Side-chain swaps in an antibody Fv modelled against ribonuclease VapC

The site on the bacterial ribonuclease VapC poses a problem of mixed chemistry. A short loop interleaves arginines with aspartates and runs into a helix that exposes nonpolar side chains. A binder must accommodate opposite charges at close spacing and repay the cost of stripping water from any that it buries. Nothing here is measured: all structures and binding effects are computational predictions.

The target sequence is MTLLDTHVILWWQAVDDRLSARARREIERAERILISPVSLWEIVLLVDKGRVRLDRDIFVWTQDFLAGERVELAELTPTAAVAAGLLPGLGFVGDPADAMLYATARERGVPLISKDTRIRSFAAARRDLRAIW

The starting Fv is VH: EVQLQESGPSLVKPSQTLSLTCSVTGDSIIKDGASWIRKFPGNKLEYMGYIYTRRRIHYHPSLKSRISITRDTSKNQYYLQLNSVTTEDTATYYCARDLFKYWGQGTSVTVSS VL: DIVLTQSPATLSVTPGDSVSLSCRASQSVIESLHWYQQKSHESPRLLIKYAFIRESGIPSRFSGSGSGTDFTLSINSVETEDFGMYFCQQSFSSTYTFGGGTKLEIK

The predicted pose of the binder on its target:
Amino acid sequence: MTLLDTHVILWWQAVDDRLSARARREIERAERILISPVSLWEIVLLVDKGRVRLDRDIFVWTQDFLAGERVELAELTPTAAVAAGLLPGLGFVGDPADAMLYATARERGVPLISKDTRIRSFAAARRDLRAIW
Amino acid sequence: EVQLQESGPSLVKPSQTLSLTCSVTGDSIIKDGASWIRKFPGNKLEYMGYIYTRRRIHYHPSLKSRISITRDTSKNQYYLQLNSVTTEDTATYYCARDLFKYWGQGTSVTVSS
Amino acid sequence: DIVLTQSPATLSVTPGDSVSLSCRASQSVIESLHWYQQKSHESPRLLIKYAFIRESGIPSRFSGSGSGTDFTLSINSVETEDFGMYFCQQSFSSTYTFGGGTKLEIK
């Protein structure tokens, strides 16, 4: 199982070359692909800001994506939400959504696939999460 | 600037296949999708279907048995094929992208003997 | 299919009037309801997306309201370029549908 960072979701679904070879292999090997509802919220914000273009309604795109093979929701639990709120005090420099994704992956005991060097550096220093790229 | 242009025959005989092309300029279609919409005489709009990236295609259930939507990314084009047309398929046909934000000019098709 | 019923079918007004166009859905579409204008010999033009969000470049006299099944497009102080057809469209279902349209015409 692996949890995907928001941009990884988008690159995976679009078959985008920005998805690294290692990230692609991890996604292909995983029994289940975990997706946070926080990432769905981020995708809507990116569309609204004009940074991402979907060719379909956000509900239709989401419905099709979540019906995909091996895709499973990883909900934000109260424990993960509290833990995410503590991450800035430990030196985490990602935005609130990044903190929630990090805490969710850590709680689930699964790797996080992310290109973000800030997330990967934090994970390496803490040694509590495998951040893959 | 993204632009869409429909092209194809303006007259098709009943029972034949209608084939239309949507040519896209100003952006690549590789990472994107498009819809086909038609407007009947009397100003009724009907969504026909869409093609999303890769193999994600949706057809309106009423057309599913006779419609095909495809694309060719090397030509930056989308295609509509509608089989076994009748006079009831007489309409102006549009292609559209980005939640129907970008529309082509439309191409009028008459189905008549 | 989700049926969208637009009313009135025709609305005759004088420039400067303020008007409201109605769209009713046969079931809830939440806020996945969009408004288009189509003038003679032109392609449809997106005005309002997701019930409330004015598309870039659309004049502020256009506004949208509603949620669920009942939606309204408002035009404050109609201008001569506003006459034409108006359609609502839902995207809550993957089988997208359009309303029958309202014709806005000069009185």

Numbering is sequential along each chain and follows no antibody scheme. H: and L: mark the binder's heavy and light chains, and unprefixed residues belong to the target. Each mutant is made from and compared with the template, the best design so far.

Mutant 1 is H:p.Lys31Arg/H:p.Gly33Ser/L:p.Ser91Tyr. In the starting design, H:Lys31 forms a salt bridge with Asp16, the H:Gly33 backbone hydrogen-bonds to Asp55, and L:Ser91 lies against Asp57 and hydrogen-bonds to it. The mutant complex is likely looser than the template's, and the swaps are dropped. No reliable pose emerges, so new contacts cannot be read. Added bulk at two small residues facing the target loop is a possible cause.

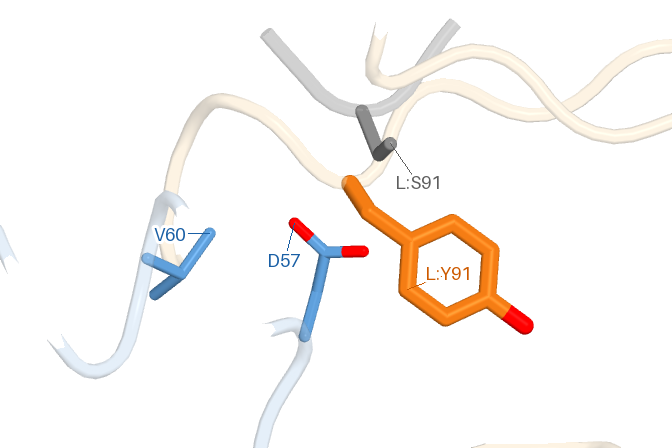
L:p.Ser91Tyr near target Asp57 and Val60, with the old side chain gray, the new one orange and target residues blue. Dashes in these pictures mark polar contacts in a single prediction; the text counts only contacts that most of the models share.

Mutant 2 carries H:p.Gly33Ser/H:p.Tyr52Phe/L:p.Ser91Asp. H:Gly33 and L:Ser91 bond to Asp55 and Asp57 as before, and H:Tyr52, in CDR-H2, rests on Asp55. The predicted outcome is a decline in binding, and the template stands. The pose is again uncertain. L:Asp91 would bring a carboxylate up to Asp57, although the recurring H:Ser33 is equally suspect.

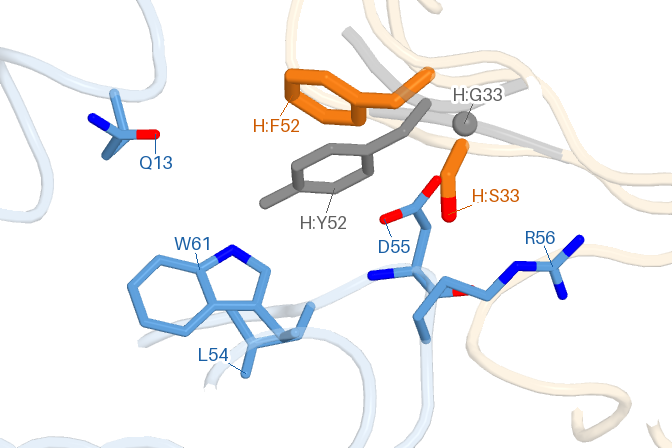
H:p.Tyr52Phe/H:p.Gly33Ser laid onto the template's pose, near target Leu54, Asp55 and Arg56.

Mutant 3, H:p.Gly33Asp/L:p.Ser91Glu/L:p.Ser93Asp, replaces the same two aspartate partners along with L:Ser93, which only grazes Val60. Applied to the template, these swaps are predicted to disfavor binding and are discarded. The complex cannot be placed with confidence. Repulsion is a reasonable inference, since two of the new acids would face Asp55 and Asp57.

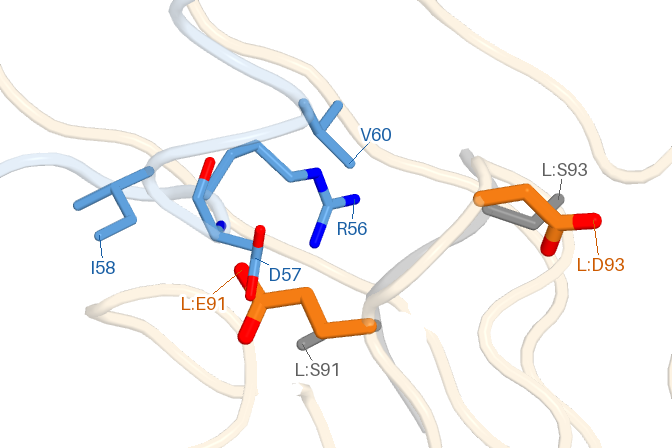
L:p.Ser91Glu/L:p.Ser93Asp laid onto the template's pose, near target Asp57 and Val60.

Mutant 4 is H:p.Tyr52Val/H:p.Thr53Ile/H:p.Asp98Ser. H:Tyr52 rests on Asp55, H:Thr53 has no lasting contact, and H:Asp98, in CDR-H3, brushes Arg53 and Leu54. The resulting complex is likely tighter, and this mutant becomes the template. H:Val52 meets both Asp55 and Arg56, while H:Ile53 lies against Ala14 and hydrogen-bonds to Asp55 through its backbone. H:Ser98 stays marginal, but the unchanged H:Arg54 gains contacts with Trp12 and Gln13. Exchanging a large ring for a compact branched side chain may let CDR-H2 seat more closely, though no swap is tested alone.

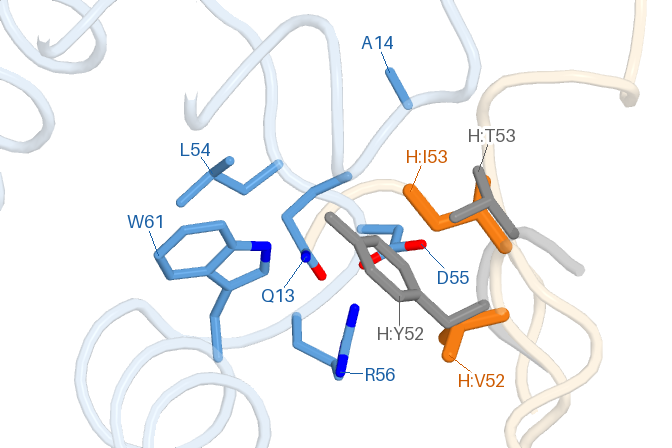
H:p.Tyr52Val/H:p.Thr53Ile near target Ala14, Asp55 and Arg56.

Mutant 5 introduces H:p.Arg54Gln/L:p.Ser91Gly/L:p.Ser93Thr. H:Arg54 bonds to the Trp12 backbone and lies across Gln13 and Val15, L:Ser91 bonds to Asp57, and L:Ser93 grazes Val60. The computed outcome is an improvement, and all three swaps are carried forward. H:Gln54 keeps only the Gln13 contact, and L:Thr93 remains peripheral. Asp57 loses its hydrogen bonds with L:Ser91 and L:Tyr50 but gains bonds with L:Ser32, L:His34 and, through its backbone, L:Tyr96. Removing the side chain at L:91 plausibly lets the aspartate settle among these other partners.

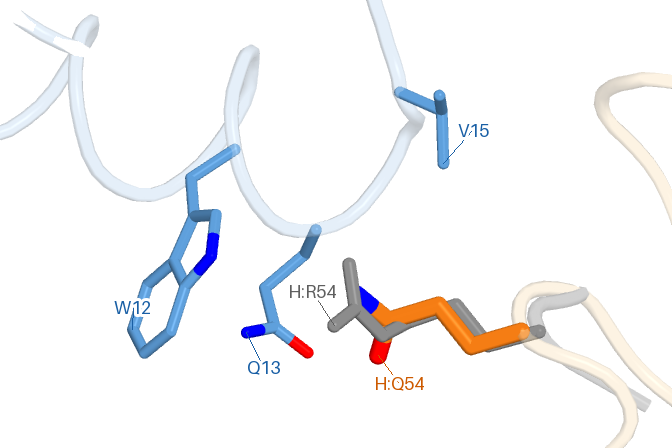
H:p.Arg54Gln near target Trp12, Gln13 and Val15.

Mutant 6 is H:p.Asp27Glu/H:p.Arg56Asn/H:p.Leu99Phe/L:p.Ser94Lys. H:Asp27 now scarcely reaches Arg53. H:Arg56 holds Asp64 by a salt bridge and a backbone bond, while sitting near the like charge of target Arg56. H:Leu99 rests on Asp57, and L:Ser94 skims Val60 and Asp64. Together the swaps are predicted to be roughly binding-neutral, so the template is retained. H:Glu27 pairs with Arg53, L:Lys94 pairs with Asp64, and H:Phe99 covers Arg56 and Asp57, but H:Asn56 all but lets go. The gains may simply offset that loss.

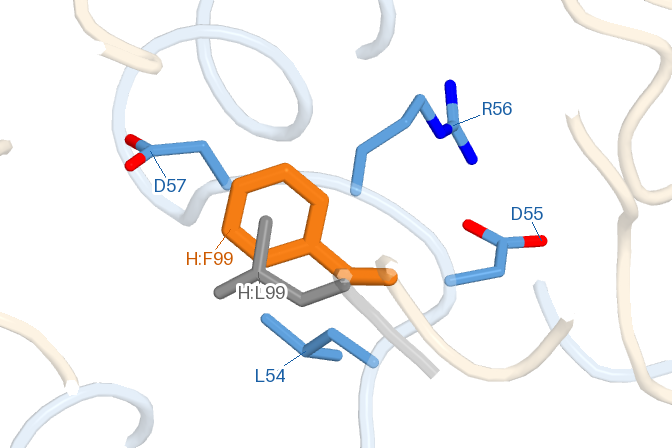
H:p.Leu99Phe near target Arg56 and Asp57.

Mutant 7 is H:p.Gln54Leu/L:p.Tyr50Phe. H:Gln54 lies against Gln13, and L:Tyr50, in CDR-L2, covers Asp57 and Ile58 while hydrogen-bonding to the Ile58 backbone. This complex is likely much looser than the template's, and neither swap is kept. L:Phe50 preserves the packing but lacks the hydroxyl for the bond. H:Leu54 makes only glancing contacts, and H:Arg56 loses its packing and backbone bond with Asp64. An unsatisfied backbone group at Ile58 could be costly, but H:Leu54 may share the blame.

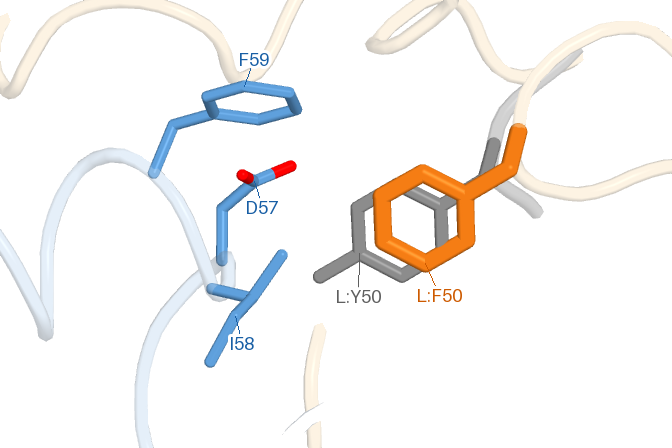
L:p.Tyr50Phe near target Asp57, Ile58 and Phe59.

Mutant 8 combines H:p.Leu99Asn/H:p.Lys101Asp/L:p.Glu31Leu/L:p.Ile53Thr. H:Leu99 rests on Asp57, L:Ile53 brushes Asp48, and neither H:Lys101 nor L:Glu31 has a steady partner. The predicted result is improved binding, making this the template. The new contacts are all faint: H:Asn99 with Arg53 and Leu54, H:Asp101 with Arg53, L:Leu31 with Phe59, and L:Thr53 with Asp48. Nearby, H:Arg97 now lies against Arg53 and H:Ser98 against Asp55, although H:Ser98 and H:Arg56 each lose a hydrogen bond and H:Gln54 shifts from Gln13 to Val15. Reversing the charge near Arg53 may help, but the contacts do not clearly explain the gain.

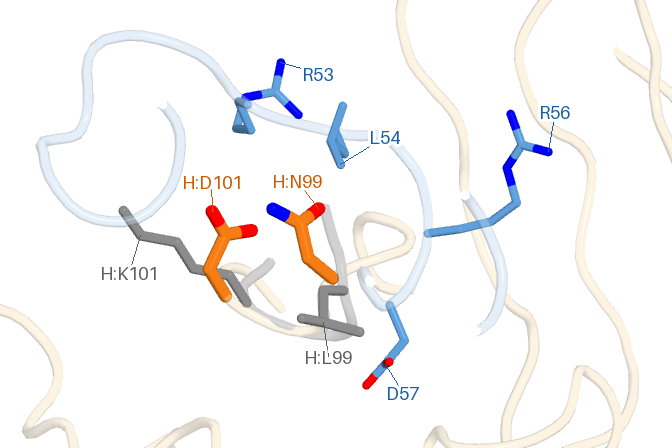
H:p.Leu99Asn/H:p.Lys101Asp near target Arg53, Leu54 and Asp57.

Mutant 9 is H:p.Ala34Trp/L:p.Phe92Tyr. H:Ala34, in CDR-H1, has no steady target contact, whereas L:Phe92 lies against Phe59 and bonds to Gln63 through its backbone. The pair is predicted to favor binding and enters the template. L:Tyr92 keeps the Phe59 contact without the Gln63 bond, and H:Trp34 also stays off the target. The gains appear elsewhere: H:Ile53 closes on Asp55, the H:Ser98 backbone bonds to Arg53, and H:Asn99 bonds to the Leu54 backbone. The effect may be indirect, perhaps with the tryptophan bracing the heavy-chain loops.

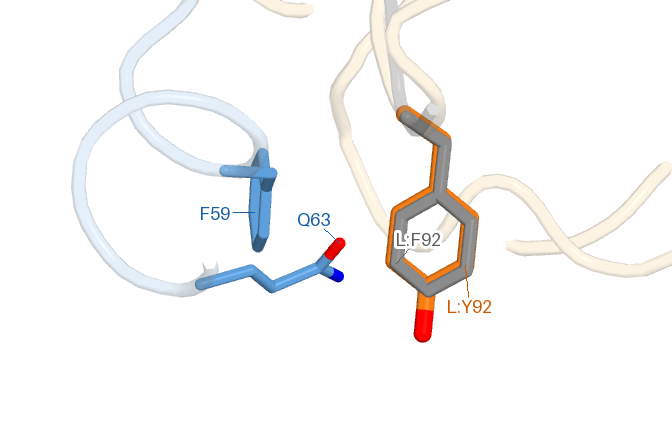
L:p.Phe92Tyr near target Phe59 and Gln63.

Mutant 10 is H:p.Asp32Ser/H:p.Asn99Ser/L:p.Gly91Ser. H:Asp32 forms a salt bridge with Arg53, H:Asn99 bonds to the backbone at Leu54 and Asp57, and L:Gly91 lightly contacts Asp57, Phe59 and Val60. The complex is likely far looser, and the template is unchanged. H:Ser32 hardly reaches the target and H:Ser99 loses steady contact. Arg53 gains H:Asp27 as a partner but also loses its salt bridge with H:Asp101. L:Ser91 and L:Tyr50 regain their bonds to Asp57, which apparently cannot compensate for the weakened heavy-chain hold on the loop.

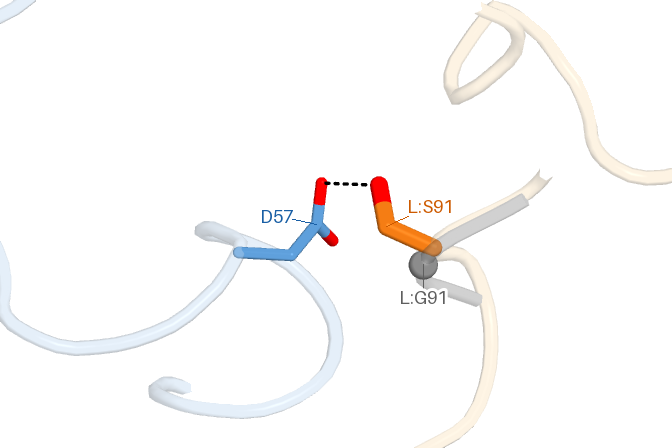
L:p.Gly91Ser near target Asp57.

Mutant 11 carries H:p.Asn99Arg/L:p.Gly91Glu/L:p.Ser94Gly. H:Asn99 bonds to the loop backbone, L:Gly91 sits beside Asp57, and L:Ser94 skims Val60 and Asp64. The modelled outcome is a steep decline, so the swaps are set aside. H:Arg99 lies against Asp57 without replacing the backbone bonds, and L:Gly94 stays peripheral. L:Glu91 presses its own negative charge against Asp57, which regains L:Tyr50 as a bonding partner but loses L:His34 and L:Tyr96. Crowding and repulsion probably both contribute.

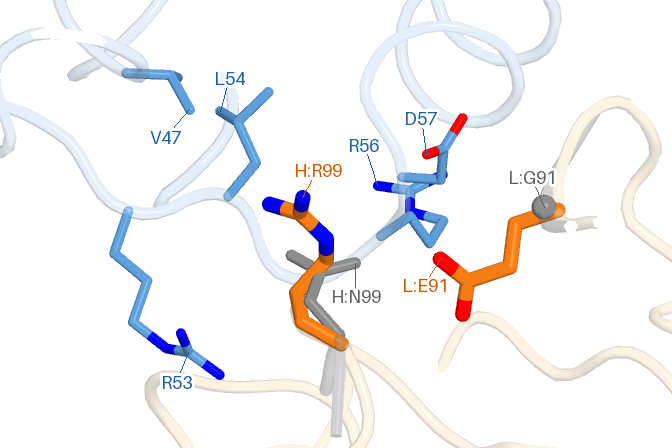
H:p.Asn99Arg/L:p.Gly91Glu near target Leu54 and Asp57.

Mutant 12 is H:p.Ser98Thr/L:p.Gly91Thr/L:p.Thr93Val. H:Ser98 bonds to Arg53 through both backbone and side chain and rests on Asp55, while L:Gly91 and L:Thr93 touch the target only lightly. These swaps are predicted to disfavor binding strongly and are not retained. H:Thr98 meets Asp55 and Arg56 but drops the Arg53 bonds, and L:Val93 still grazes Val60. L:Thr91 and L:Tyr50 bond to Asp57, which loses L:His34 and H:Asn99, and L:Ser32 leaves Phe59. Even a small, neutral side chain at L:91 seems to disturb this arrangement, though the extra methyl at H:98 may also matter.

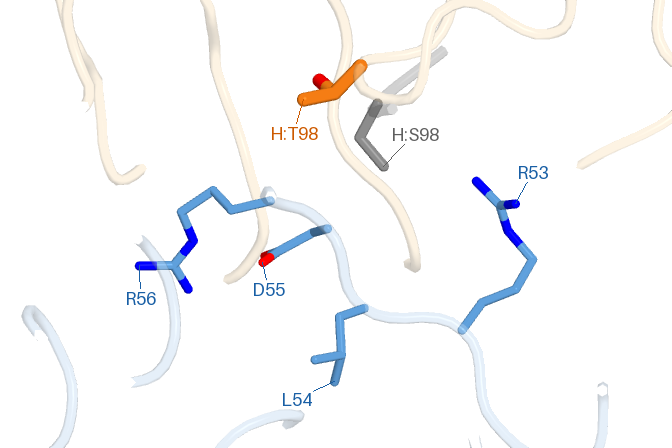
H:p.Ser98Thr near target Arg53, Asp55 and Arg56.

Mutant 13 is H:p.Gly33Tyr/H:p.Arg56Lys/H:p.Asp101Ser/L:p.Tyr50His. H:Gly33 brushes Asp55, H:Arg56 pairs with Asp64, and H:Asp101 pairs with Arg53. L:Tyr50 spans Asp57, Ile58 and Phe59 and bonds to the Ile58 backbone. The complex is likely much looser, and the template stays. Without a dependable pose, the cause is open. The swaps remove an acid from beside Arg53, shorten the L:50 side chain and add a ring at H:33, where every replacement of glycine has accompanied a lost pose.

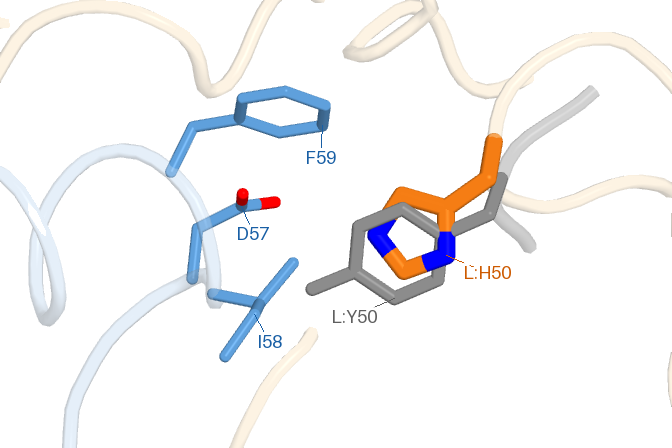
L:p.Tyr50His near target Asp57, Ile58 and Phe59.

Mutant 14 is H:p.Gln54Arg/L:p.Ser94Gln. H:Gln54 rests on Val15, and L:Ser94 skims Val60 and Asp64. The predicted outcome is essentially no change, and the template is kept. H:Arg54 retains Val15 and bonds to the backbone of Trp12 and Gln13, and L:Gln94 bonds to Asp64, while H:Arg56 loses its packing there. These bonds at the rim may be worth little more than the bonds to water that they replace.

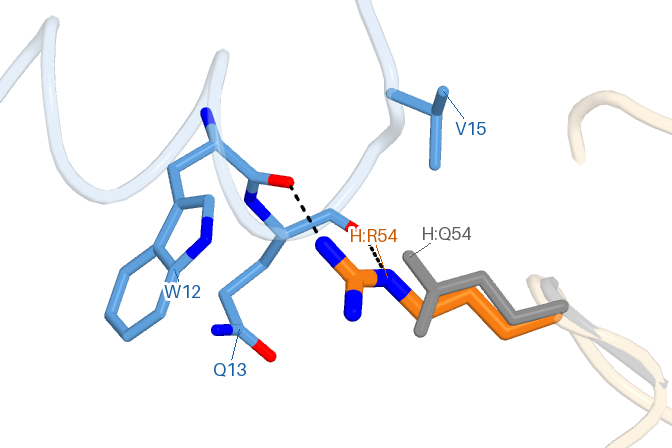
H:p.Gln54Arg near target Trp12, Gln13 and Val15.

The best design overall is mutant 9, which accumulates the swaps of mutants 4, 5, 8 and 9. Its modelled interface is confident, and it is predicted to bind far better than the starting Fv.

Its sequence is VH: EVQLQESGPSLVKPSQTLSLTCSVTGDSIIKDGWSWIRKFPGNKLEYMGYIVIQRRIHYHPSLKSRISITRDTSKNQYYLQLNSVTTEDTATYYCARSNFDYWGQGTSVTVSS VL: DIVLTQSPATLSVTPGDSVSLSCRASQSVILSLHWYQQKSHESPRLLIKYAFTRESGIPSRFSGSGSGTDFTLSINSVETEDFGMYFCQQGYTSTYTFGGGTKLEIK

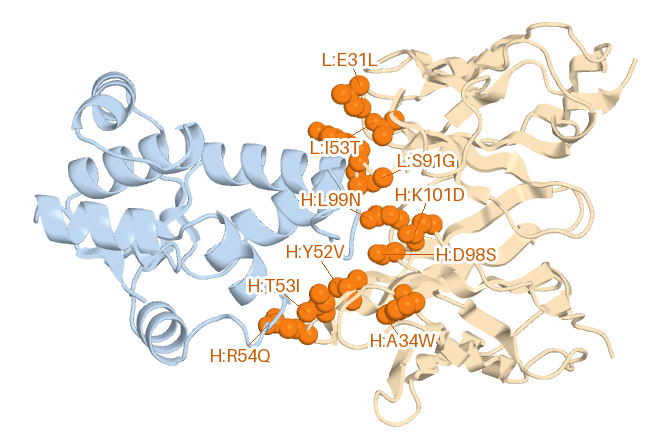
The whole final complex, with the target pale blue, the binder pale orange and side chains that differ from the start as orange spheres.

The predictions favor a binder that holds the loop from Arg53 to Asp57 between its two chains, although the grouped swaps leave each residue's share uncertain. Arg53 is best served by acids at H:32 and H:101 and a small hydroxyl side chain at H:98, and the loop backbone by the amide of H:Asn99. Asp55 and Arg56 suit the branched nonpolar H:Val52 and H:Ile53, with H:Tyr50 also against Arg56. Asp57 is favored with hydrogen bonds from L:Ser32, L:His34 and L:Tyr96, and with glycine leaving room at L:91. On the helix, L:Tyr50 supplies both a ring and a hydroxyl at Ile58, L:Ile30 and L:Tyr92 cover Phe59, and H:Arg56 supplies a positive charge for Asp64.

The same predictions argue against side chains at H:33 and L:91, especially acids facing the target's aspartates, against losing the L:Tyr50 hydroxyl, and against stripping Arg53 of its partners. Polar residues at H:54 and L:94 appear more interchangeable, and extra bonds there bring no evident gain in predicted binding.